# Side-chain edits in a nanobody modelled against a MarR family regulator

The starting design is a nanobody (VHH) modelled on a largely helical face of a MarR family transcriptional regulator from Bradyrhizobium. All structures and outcomes here come from computation, and no affinity has been measured.

Target sequence: MRAEHRLIFLLTVAYRRLQRAVEQETAAHDLTSAQAGVLFFLGRNDGALIGDVSQAVDIVPSAMSGLADRMERAGLVKRRRDGEDGRSQRLHLTAAGQELGKRAATRTRAINNRLMDGFSEAEIDVVSRWLTSLQEKFPKDKDG

Starting design: EVQLVESGGGLVQAGGSLRLSCVASGITLSSKIMAWYRQPPGNERDWVATIQRDLIIYADSVKGRFTVSRDNAKNTLYLQMNSLEPEDTATYYCWDFRNDIWGQGTLVTVSS

The predicted pose of the binder on its target:
Amino acid sequence: MRAEHRLIFLLTVAYRRLQRAVEQETAAHDLTSAQAGVLFFLGRNDGALIGDVSQAVDIVPSAMSGLADRMERAGLVKRRRDGEDGRSQRLHLTAAGQELGKRAATRTRAINNRLMDGFSEAEIDVVSRWLTSLQEKFPKDKDG
Amino acid sequence: EVQLVESGGGLVQAGGSLRLSCVASGITLSSKIMAWYRQPPGNERDWVATIQRDLIIYADSVKGRFTVSRDNAKNTLYLQMNSLEPEDTATYYCWDFRNDIWGQGTLVTVSS
Repeated sequence: MRAEHRLIFLLTVAYRRLQRAVEQETAAHDLTSAQAGVLFFLGRNDGALIGDVSQAVDIVPSAMSGLADRMERAGLVKRRRDGEDGRSQRLHLTAAGQELGKRAATRTRAINNRLMDGFSEAEIDVVSRWLTSLQEKFPKDKDG
Repeated sequence: EVQLVESGGGLVQAGGSLRLSCVASGITLSSKIMAWYRQPPGNERDWVATIQRDLIIYADSVKGRFTVSRDNAKNTLYLQMNSLEPEDTATYYCWDFRNDIWGQGTLVTVSS
């Protein structure tokens, strides 16, 4: 019971403080957190379907379309039609998007290193598994 | 409040050079993602280059011929265009990524 209440409160406070720190770092690259998230996700998943990118950065499909348009106009990503039906679109990083994503990731990596400081890899593995499991326990609503 | 003003366009013969300027007000350019675009007559706008800090990426069609630079003291973005070809004829725009603001454009005409 007591640990249960502390976990909800601890997560809420930690999220707010971490979000603020991440926003400060991404602003140095003239990116929103969502735009940086798109670059990070595509860095590991180049050519992903736009719907998968939308889900990964946790934004609704209508907002994703406008975000992709803006990033494509900046020369950071390119859209390509997927398969024969042409209804699905994939996003690919350009050289500019890849490089800007690498620079933004370096700052995010520094934040991650601070998060892990003072803990063993085994302890971080447990925390990582637990945080990942929360996505299954509290899935996204059917709107997206 | 954010305003971008391009200048430096004109008529030049093939093989010539021009330097375009984009003067910004209402923002400070030093860390902003900025881009140069061009719109050939009767065509859509084409990406030319993107700059953020010391990161500069060019379209394949202009690599080696065009150079982007920034003067932070003058809050001005430059596009140095060398070895100009007739297909470089276009109205050139600077673009502020964050605010989605375009300048009015400056016309470059390259004659053969």

Numbering runs sequentially along each chain and follows no antibody scheme.

The target's loop residue D30 forms salt bridges with binder K32 and R98 and a hydrogen bond with the backbone of binder I33. In CDR3, W95 and F97 lie against target R70 and A74, while D100 pairs with target R73. CDR2 spans target A28, H29, A74 and the helix running from A96 to R103. Framework residues Y37 and W47 meet target R73 and G75, respectively.

Each variant is built from, and compared with, the best design so far, called the incumbent.

## 1. S31N

S31N, in CDR1, comes out ahead in the prediction. The serine only grazes target A28 and D30, whereas asparagine hydrogen-bonds to the backbone of target A27. The longer reach of the amide probably explains the gain, and the edit is carried forward.

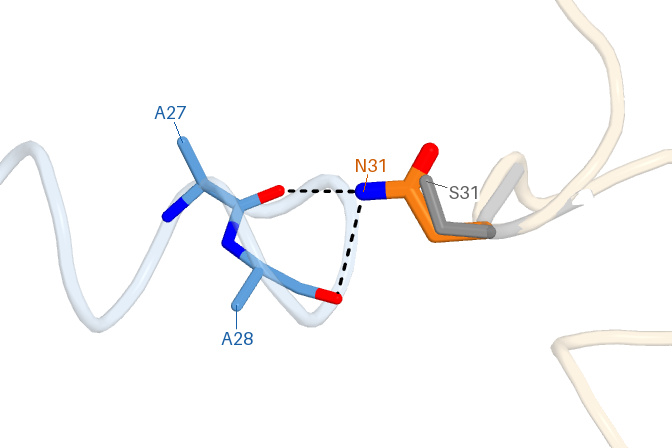
S31N near target A27 and A28, with the old side chain gray, the new one orange and target residues blue. Dashes in these pictures mark polar contacts in a single prediction; the text goes by what most predictions agree on, which may be fewer bonds.

## 2. N31F

With N31F, predicted affinity falls. Phenylalanine rests against target D30 but cannot make the hydrogen bond to target A27, and binder T50 loses its packing on target A74. A nonpolar ring seems a poor exchange for an amide beside this acidic loop. N31 stays.

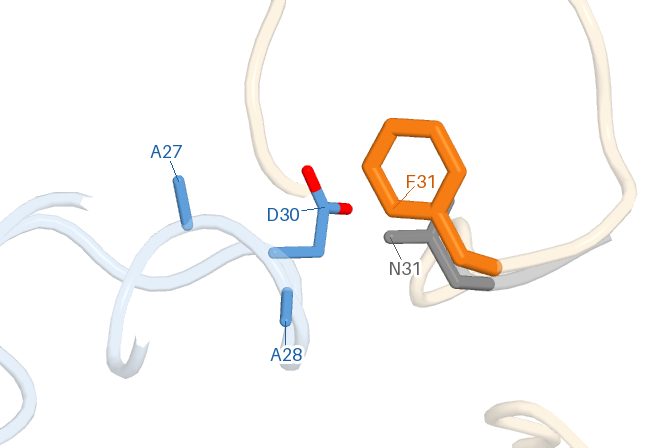
N31F with target A27, A28 and D30.

## 3. T28I, S30E and R53Q

Together, T28I, S30E and R53Q are predicted to be advantageous. Binder positions 28 and 30, in CDR1, have no lasting target contact before or after. In CDR2, R53 gives up a hydrogen bond to the backbone of target A28, and the glutamine merely brushes target A28, H29 and R103.

Removing a positive charge near target R103 might help, but the contacts do not explain the gain, and no single edit can be credited. All three enter the incumbent.

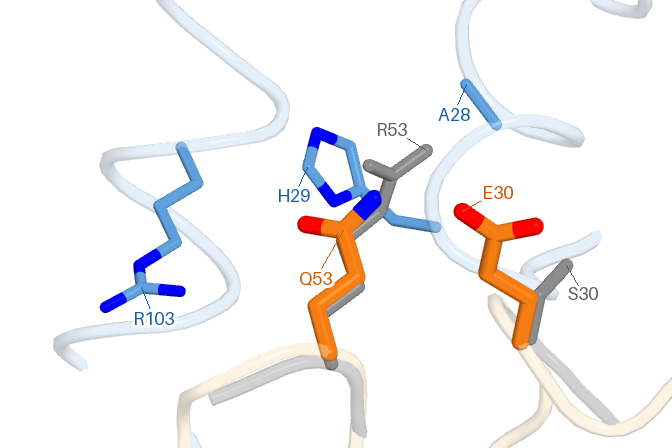
R53Q and S30E, shown with target A28, H29 and R103.

## 4. W95E

Predicted affinity falls steeply with W95E. The CDR3 tryptophan lies across target R70, R73 and A74, and the glutamate variant has no reliable docked model. Although an acid might seem suited to two arginines, it apparently cannot replace the broad surface of the indole. W95 is retained.

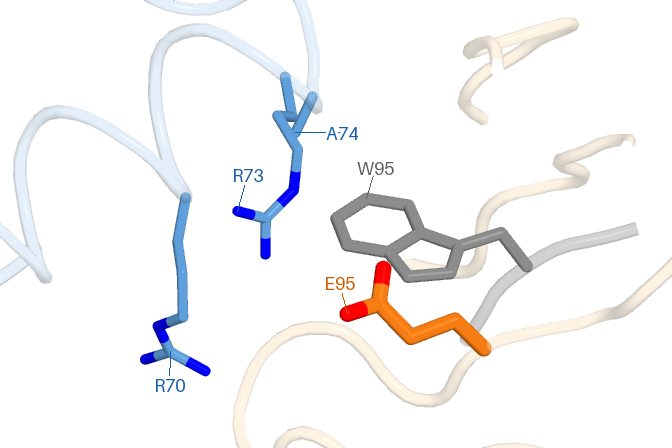
W95E beside target R70, R73 and A74.

## 5. Q52H

Q52H is predicted to be tolerated, with little net change. Histidine preserves the glutamine's contact with target H29, hydrogen-bonds to the backbone of target A28 and touches target L100. Binder L55 meanwhile loses its own contact with L100, so gains and losses may cancel. The incumbent keeps Q52.

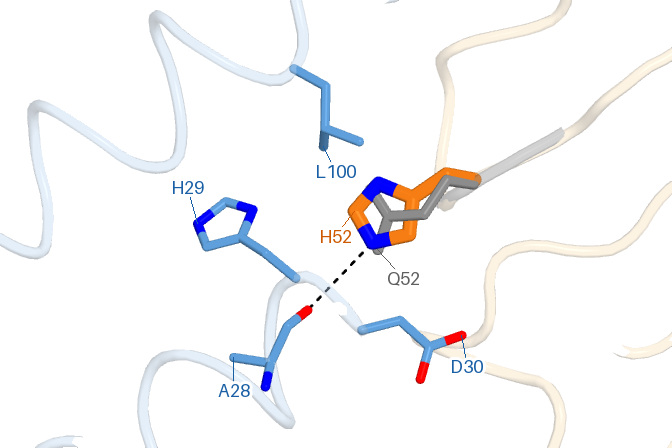
Q52H among target A28, H29, D30 and L100.

## 6. R98L

R98L comes out far behind in the prediction. The CDR3 arginine forms a salt bridge with target D30, and its backbone bonds to target R70. With leucine, the binder cannot be placed with confidence. Loss of the charge pair is the likely cause, and R98 stays.

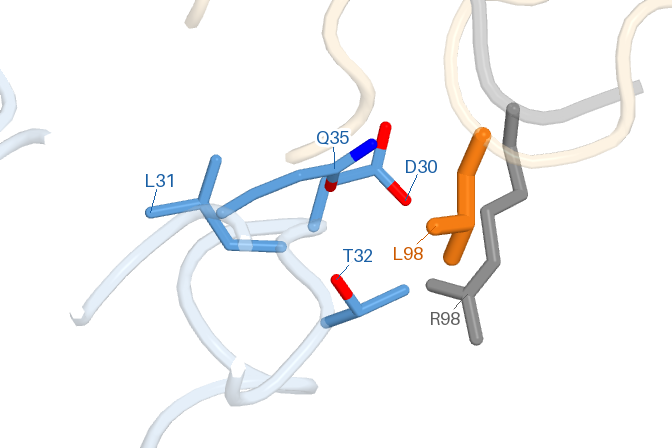
R98L with target D30, L31, T32 and Q35.

## 7. Q53Y

Q53Y is predicted to be severely damaging. Where glutamine makes only glancing contacts, tyrosine hydrogen-bonds to the backbone of target A28. Binder N31 and Q52 also bond to the backbones of target A27 and H29, respectively, and binder I33 reaches target L31.

These added contacts leave the loss unexplained, and show that a richer contact pattern need not mean a better prediction. The edit is dropped.

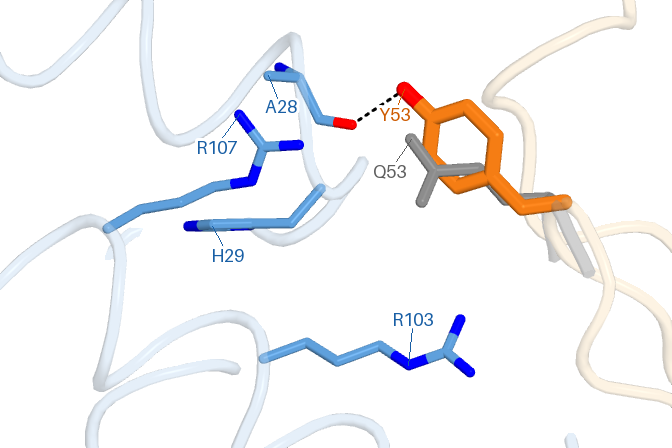
Q53Y near target A28, H29, R103 and R107.

## 8. D100R

D100R sharply lowers predicted affinity. In the incumbent, this CDR3 aspartate forms salt bridges with target R70 and R73. Arginine instead puts a positive charge beside R70, and the backbone of binder F97 loses its hydrogen bond to that residue. Exchanging attraction for repulsion plausibly accounts for the result, and D100 remains.

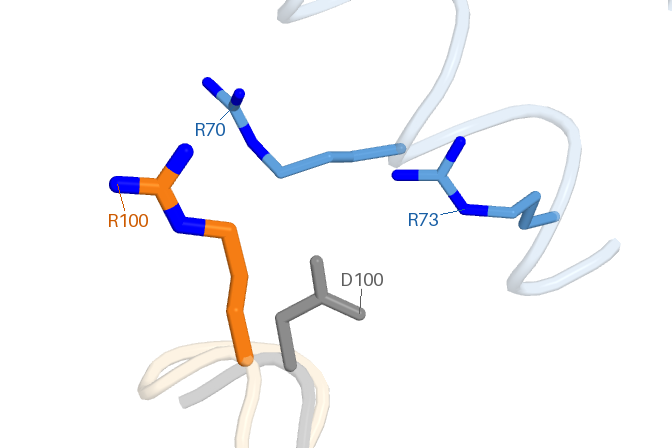
D100R facing target R70 and R73.

## 9. I33T

The I33T variant falls well behind in the prediction. The CDR1 isoleucine presses against target D30 and bonds to it through the backbone, while threonine yields no dependable binding mode. Threonine has the same backbone, so the loss probably reflects its smaller, more polar side chain. I33 is kept.

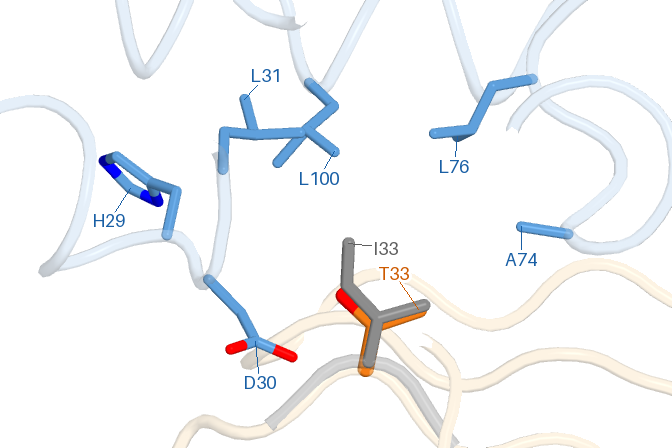
I33T laid onto the incumbent's pose, with target H29, D30, L31, A74, L76 and L100.

## 10. F97W

A large drop in predicted affinity follows F97W. The CDR3 phenylalanine sits against target Q35, R70 and A74, with a backbone hydrogen bond to R70. The tryptophan variant's placement is uncertain, perhaps because the fused rings are too wide for this space. The edit is discarded.

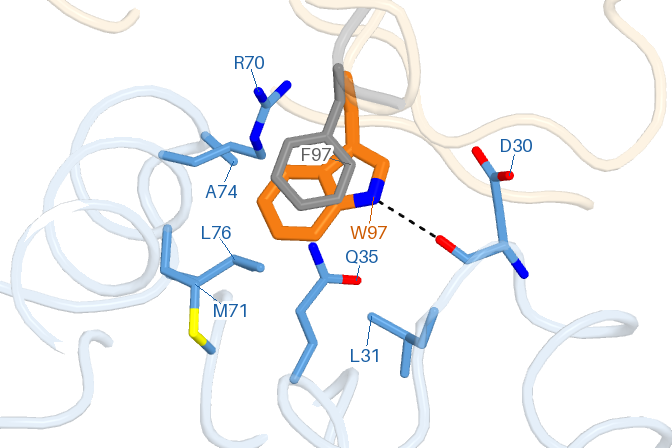
F97W amid target D30, L31, Q35, R70, M71, A74 and L76.

## 11. T50I

T50I is predicted to do major damage. The CDR2 threonine hydrogen-bonds to the backbone of target A74, and no convincing complex emerges with isoleucine. Removing the hydroxyl while adding bulk probably spoils a close polar fit. T50 stays.

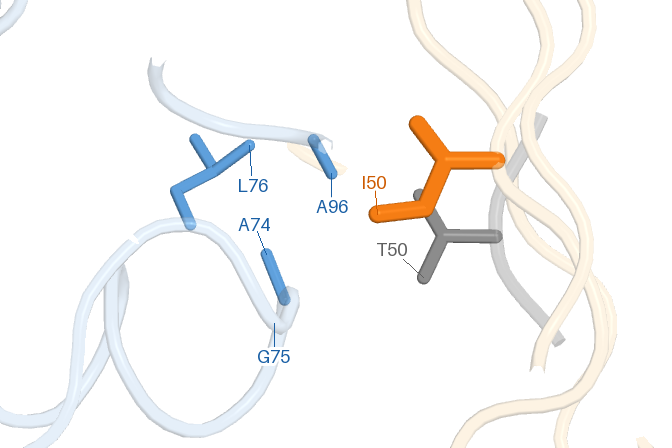
T50I next to target A74, G75, L76 and A96.

## 12. F97Y

F97Y leaves predicted affinity essentially unchanged. Tyrosine keeps the packing against target Q35, R70 and A74 and the backbone bond to R70, and adds a hydrogen bond to Q35. The site appears to accept either six-membered ring, with no net reward for the hydroxyl. The incumbent retains F97.

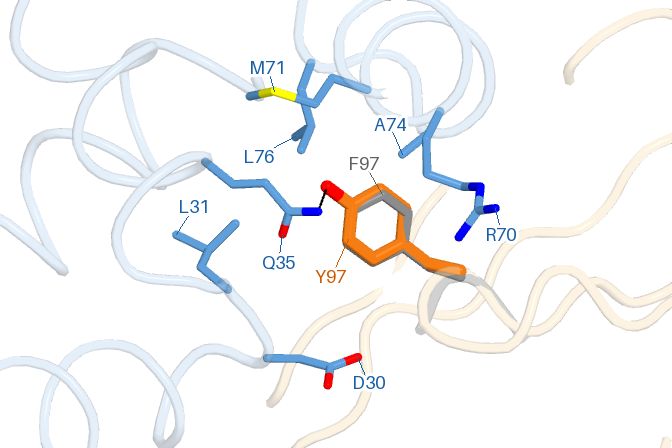
F97Y surrounded by target D30, L31, Q35, R70, M71, A74 and L76.

## 13. Q53G

Q53G comes out level in the prediction. Glycine gives up the faint contacts with target A28, H29 and R103, which suggests that the glutamine side chain contributes little directly. With no gain from removing it, Q53 stays.

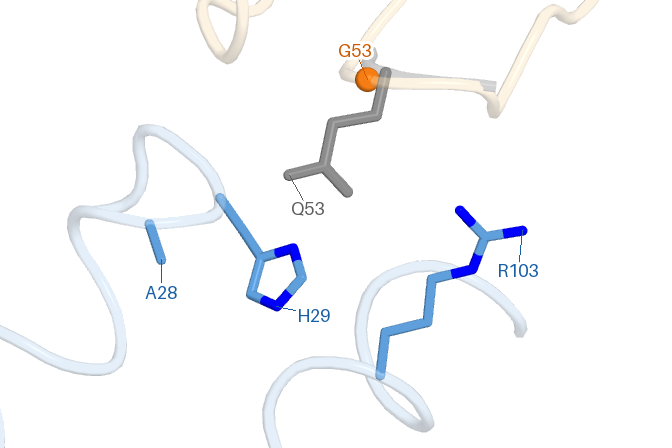
Q53G with target A28, H29 and R103.

## 14. I33K, T50N and F97Y

Combining I33K, T50N and F97Y greatly reduces predicted affinity. In the incumbent, these positions engage target D30, the A74 backbone and the Q35/R70/A74 patch, respectively. The variant has no trustworthy docked structure.

Because F97Y is tolerated alone, suspicion falls on I33K and T50N, although their effects cannot be separated. None of the three is adopted.

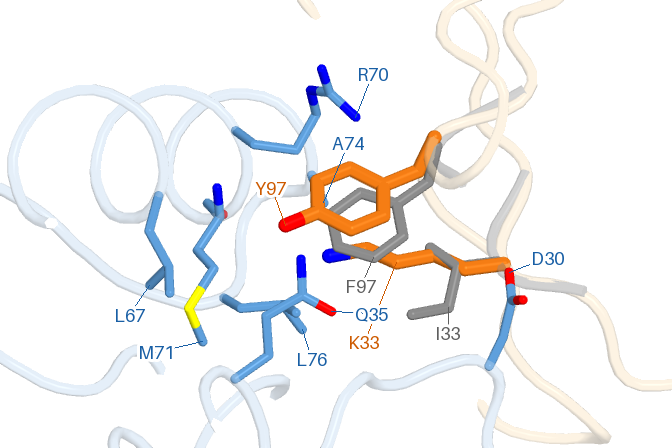
F97Y and I33K laid onto the incumbent's pose, with target D30, Q35, L67, R70, M71, A74 and L76.

## 15. I33V

I33V comes out a long way behind in the prediction. Valine keeps the backbone bond to target D30 but loses the packing against it. CDR3 contacts also shift: F97 touches target L76, and R98 leans on target D30 and T32, while both F97's backbone bond and D100's salt bridge to target R70 disappear.

Valine is nonpolar yet fares poorly like threonine, suggesting that isoleucine's full length matters. I33 remains.

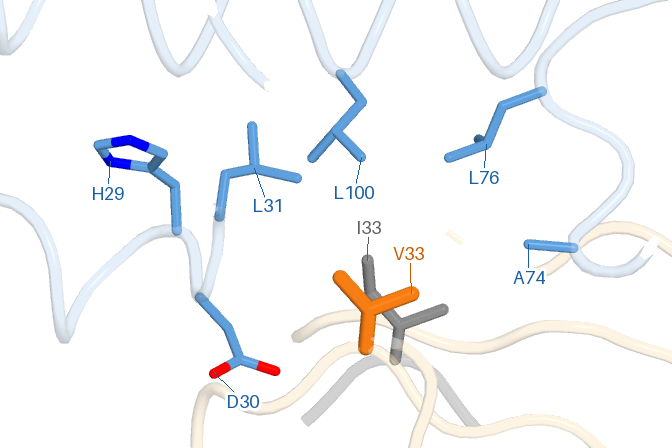
I33V among target H29, D30, L31, A74, L76 and L100.

## 16. D54M

Predicted affinity drops heavily with D54M. The CDR2 aspartate forms a salt bridge with target R103, which neutral methionine cannot reproduce, and the modelled complex becomes unreliable. This charge pair probably anchors CDR2, and D54 is retained.

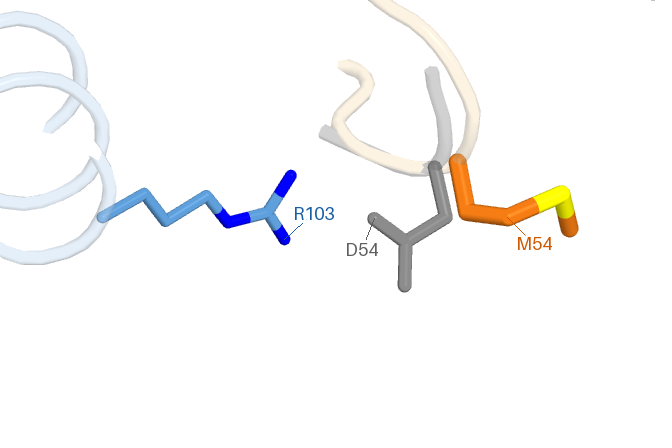
D54M opposite target R103.

## 17. I57A

Predicted affinity rises with I57A. The CDR2 isoleucine rests on target A96, which alanine scarcely reaches. A smaller side chain may let the binder settle more easily against this helix, although the contacts alone do not establish why. The variant becomes the incumbent.

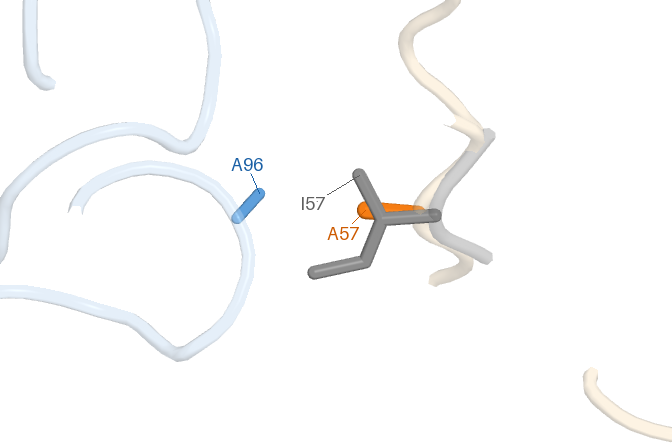
I57A beside target A96.

## 18. N31L, F97E and R98A

The set N31L, F97E and R98A is predicted to be highly damaging. In the incumbent, N31 only skims target A28, H29 and D30. F97 packs against target Q35, R70, M71 and A74, and R98 pairs with target D30.

The variant cannot be docked with confidence. Losing the ring and the salt bridge seems the likeliest cause, consistent with R98L, but the edits are not isolated. The incumbent stands.

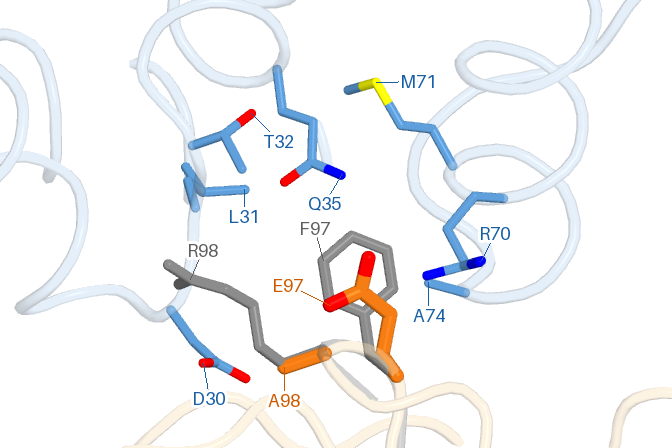
F97E and R98A laid onto the incumbent's pose, with target D30, L31, T32, Q35, R70, M71 and A74.

## The resulting design

The best design overall is variant 17, which carries T28I, S30E, S31N, R53Q and I57A.

Final sequence: EVQLVESGGGLVQAGGSLRLSCVASGIILENKIMAWYRQPPGNERDWVATIQQDLIAYADSVKGRFTVSRDNAKNTLYLQMNSLEPEDTATYYCWDFRNDIWGQGTLVTVSS

It comes out far ahead of the start in the prediction, and its interface is modelled with confidence. The central contacts persist, although N31's hydrogen bond to target A27 does not. Binder D96 lies close to the like-charged target D30, and no variant tests that position.

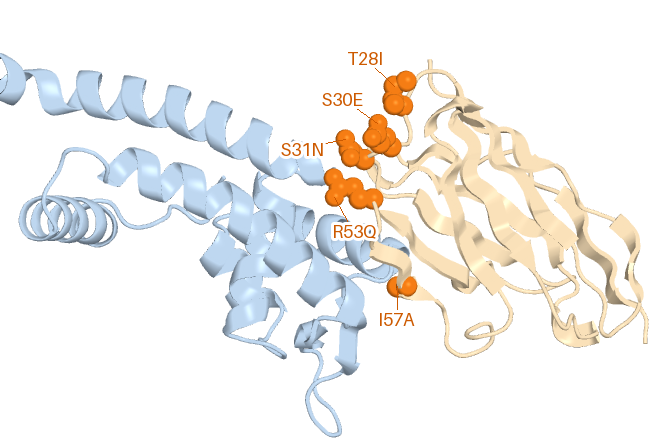
The final complex, with the target pale blue, the binder pale orange and side chains that differ from the start as orange spheres.

## What the predictions favor

The predictions favor complementary charges across this face: binder R98 at target D30, D54 at target R103, and D100 at target R70 and R73. Binder K32 also pairs with D30, but is untested.

Shape appears equally important. The models prefer tryptophan at binder position 95, phenylalanine or tyrosine at 97, isoleucine at 33, and threonine at 50, where it bonds to the backbone of target A74.

The periphery allows more choice. Predictions favor asparagine at binder position 31 and alanine at 57, and accept glutamine or histidine at 52 and glutamine or glycine at 53.

They argue against neutralizing or reversing the paired charges, replacing W95 with an acid, shortening I33, or introducing isoleucine at 50, tryptophan at 97, phenylalanine at 31 or tyrosine at 53.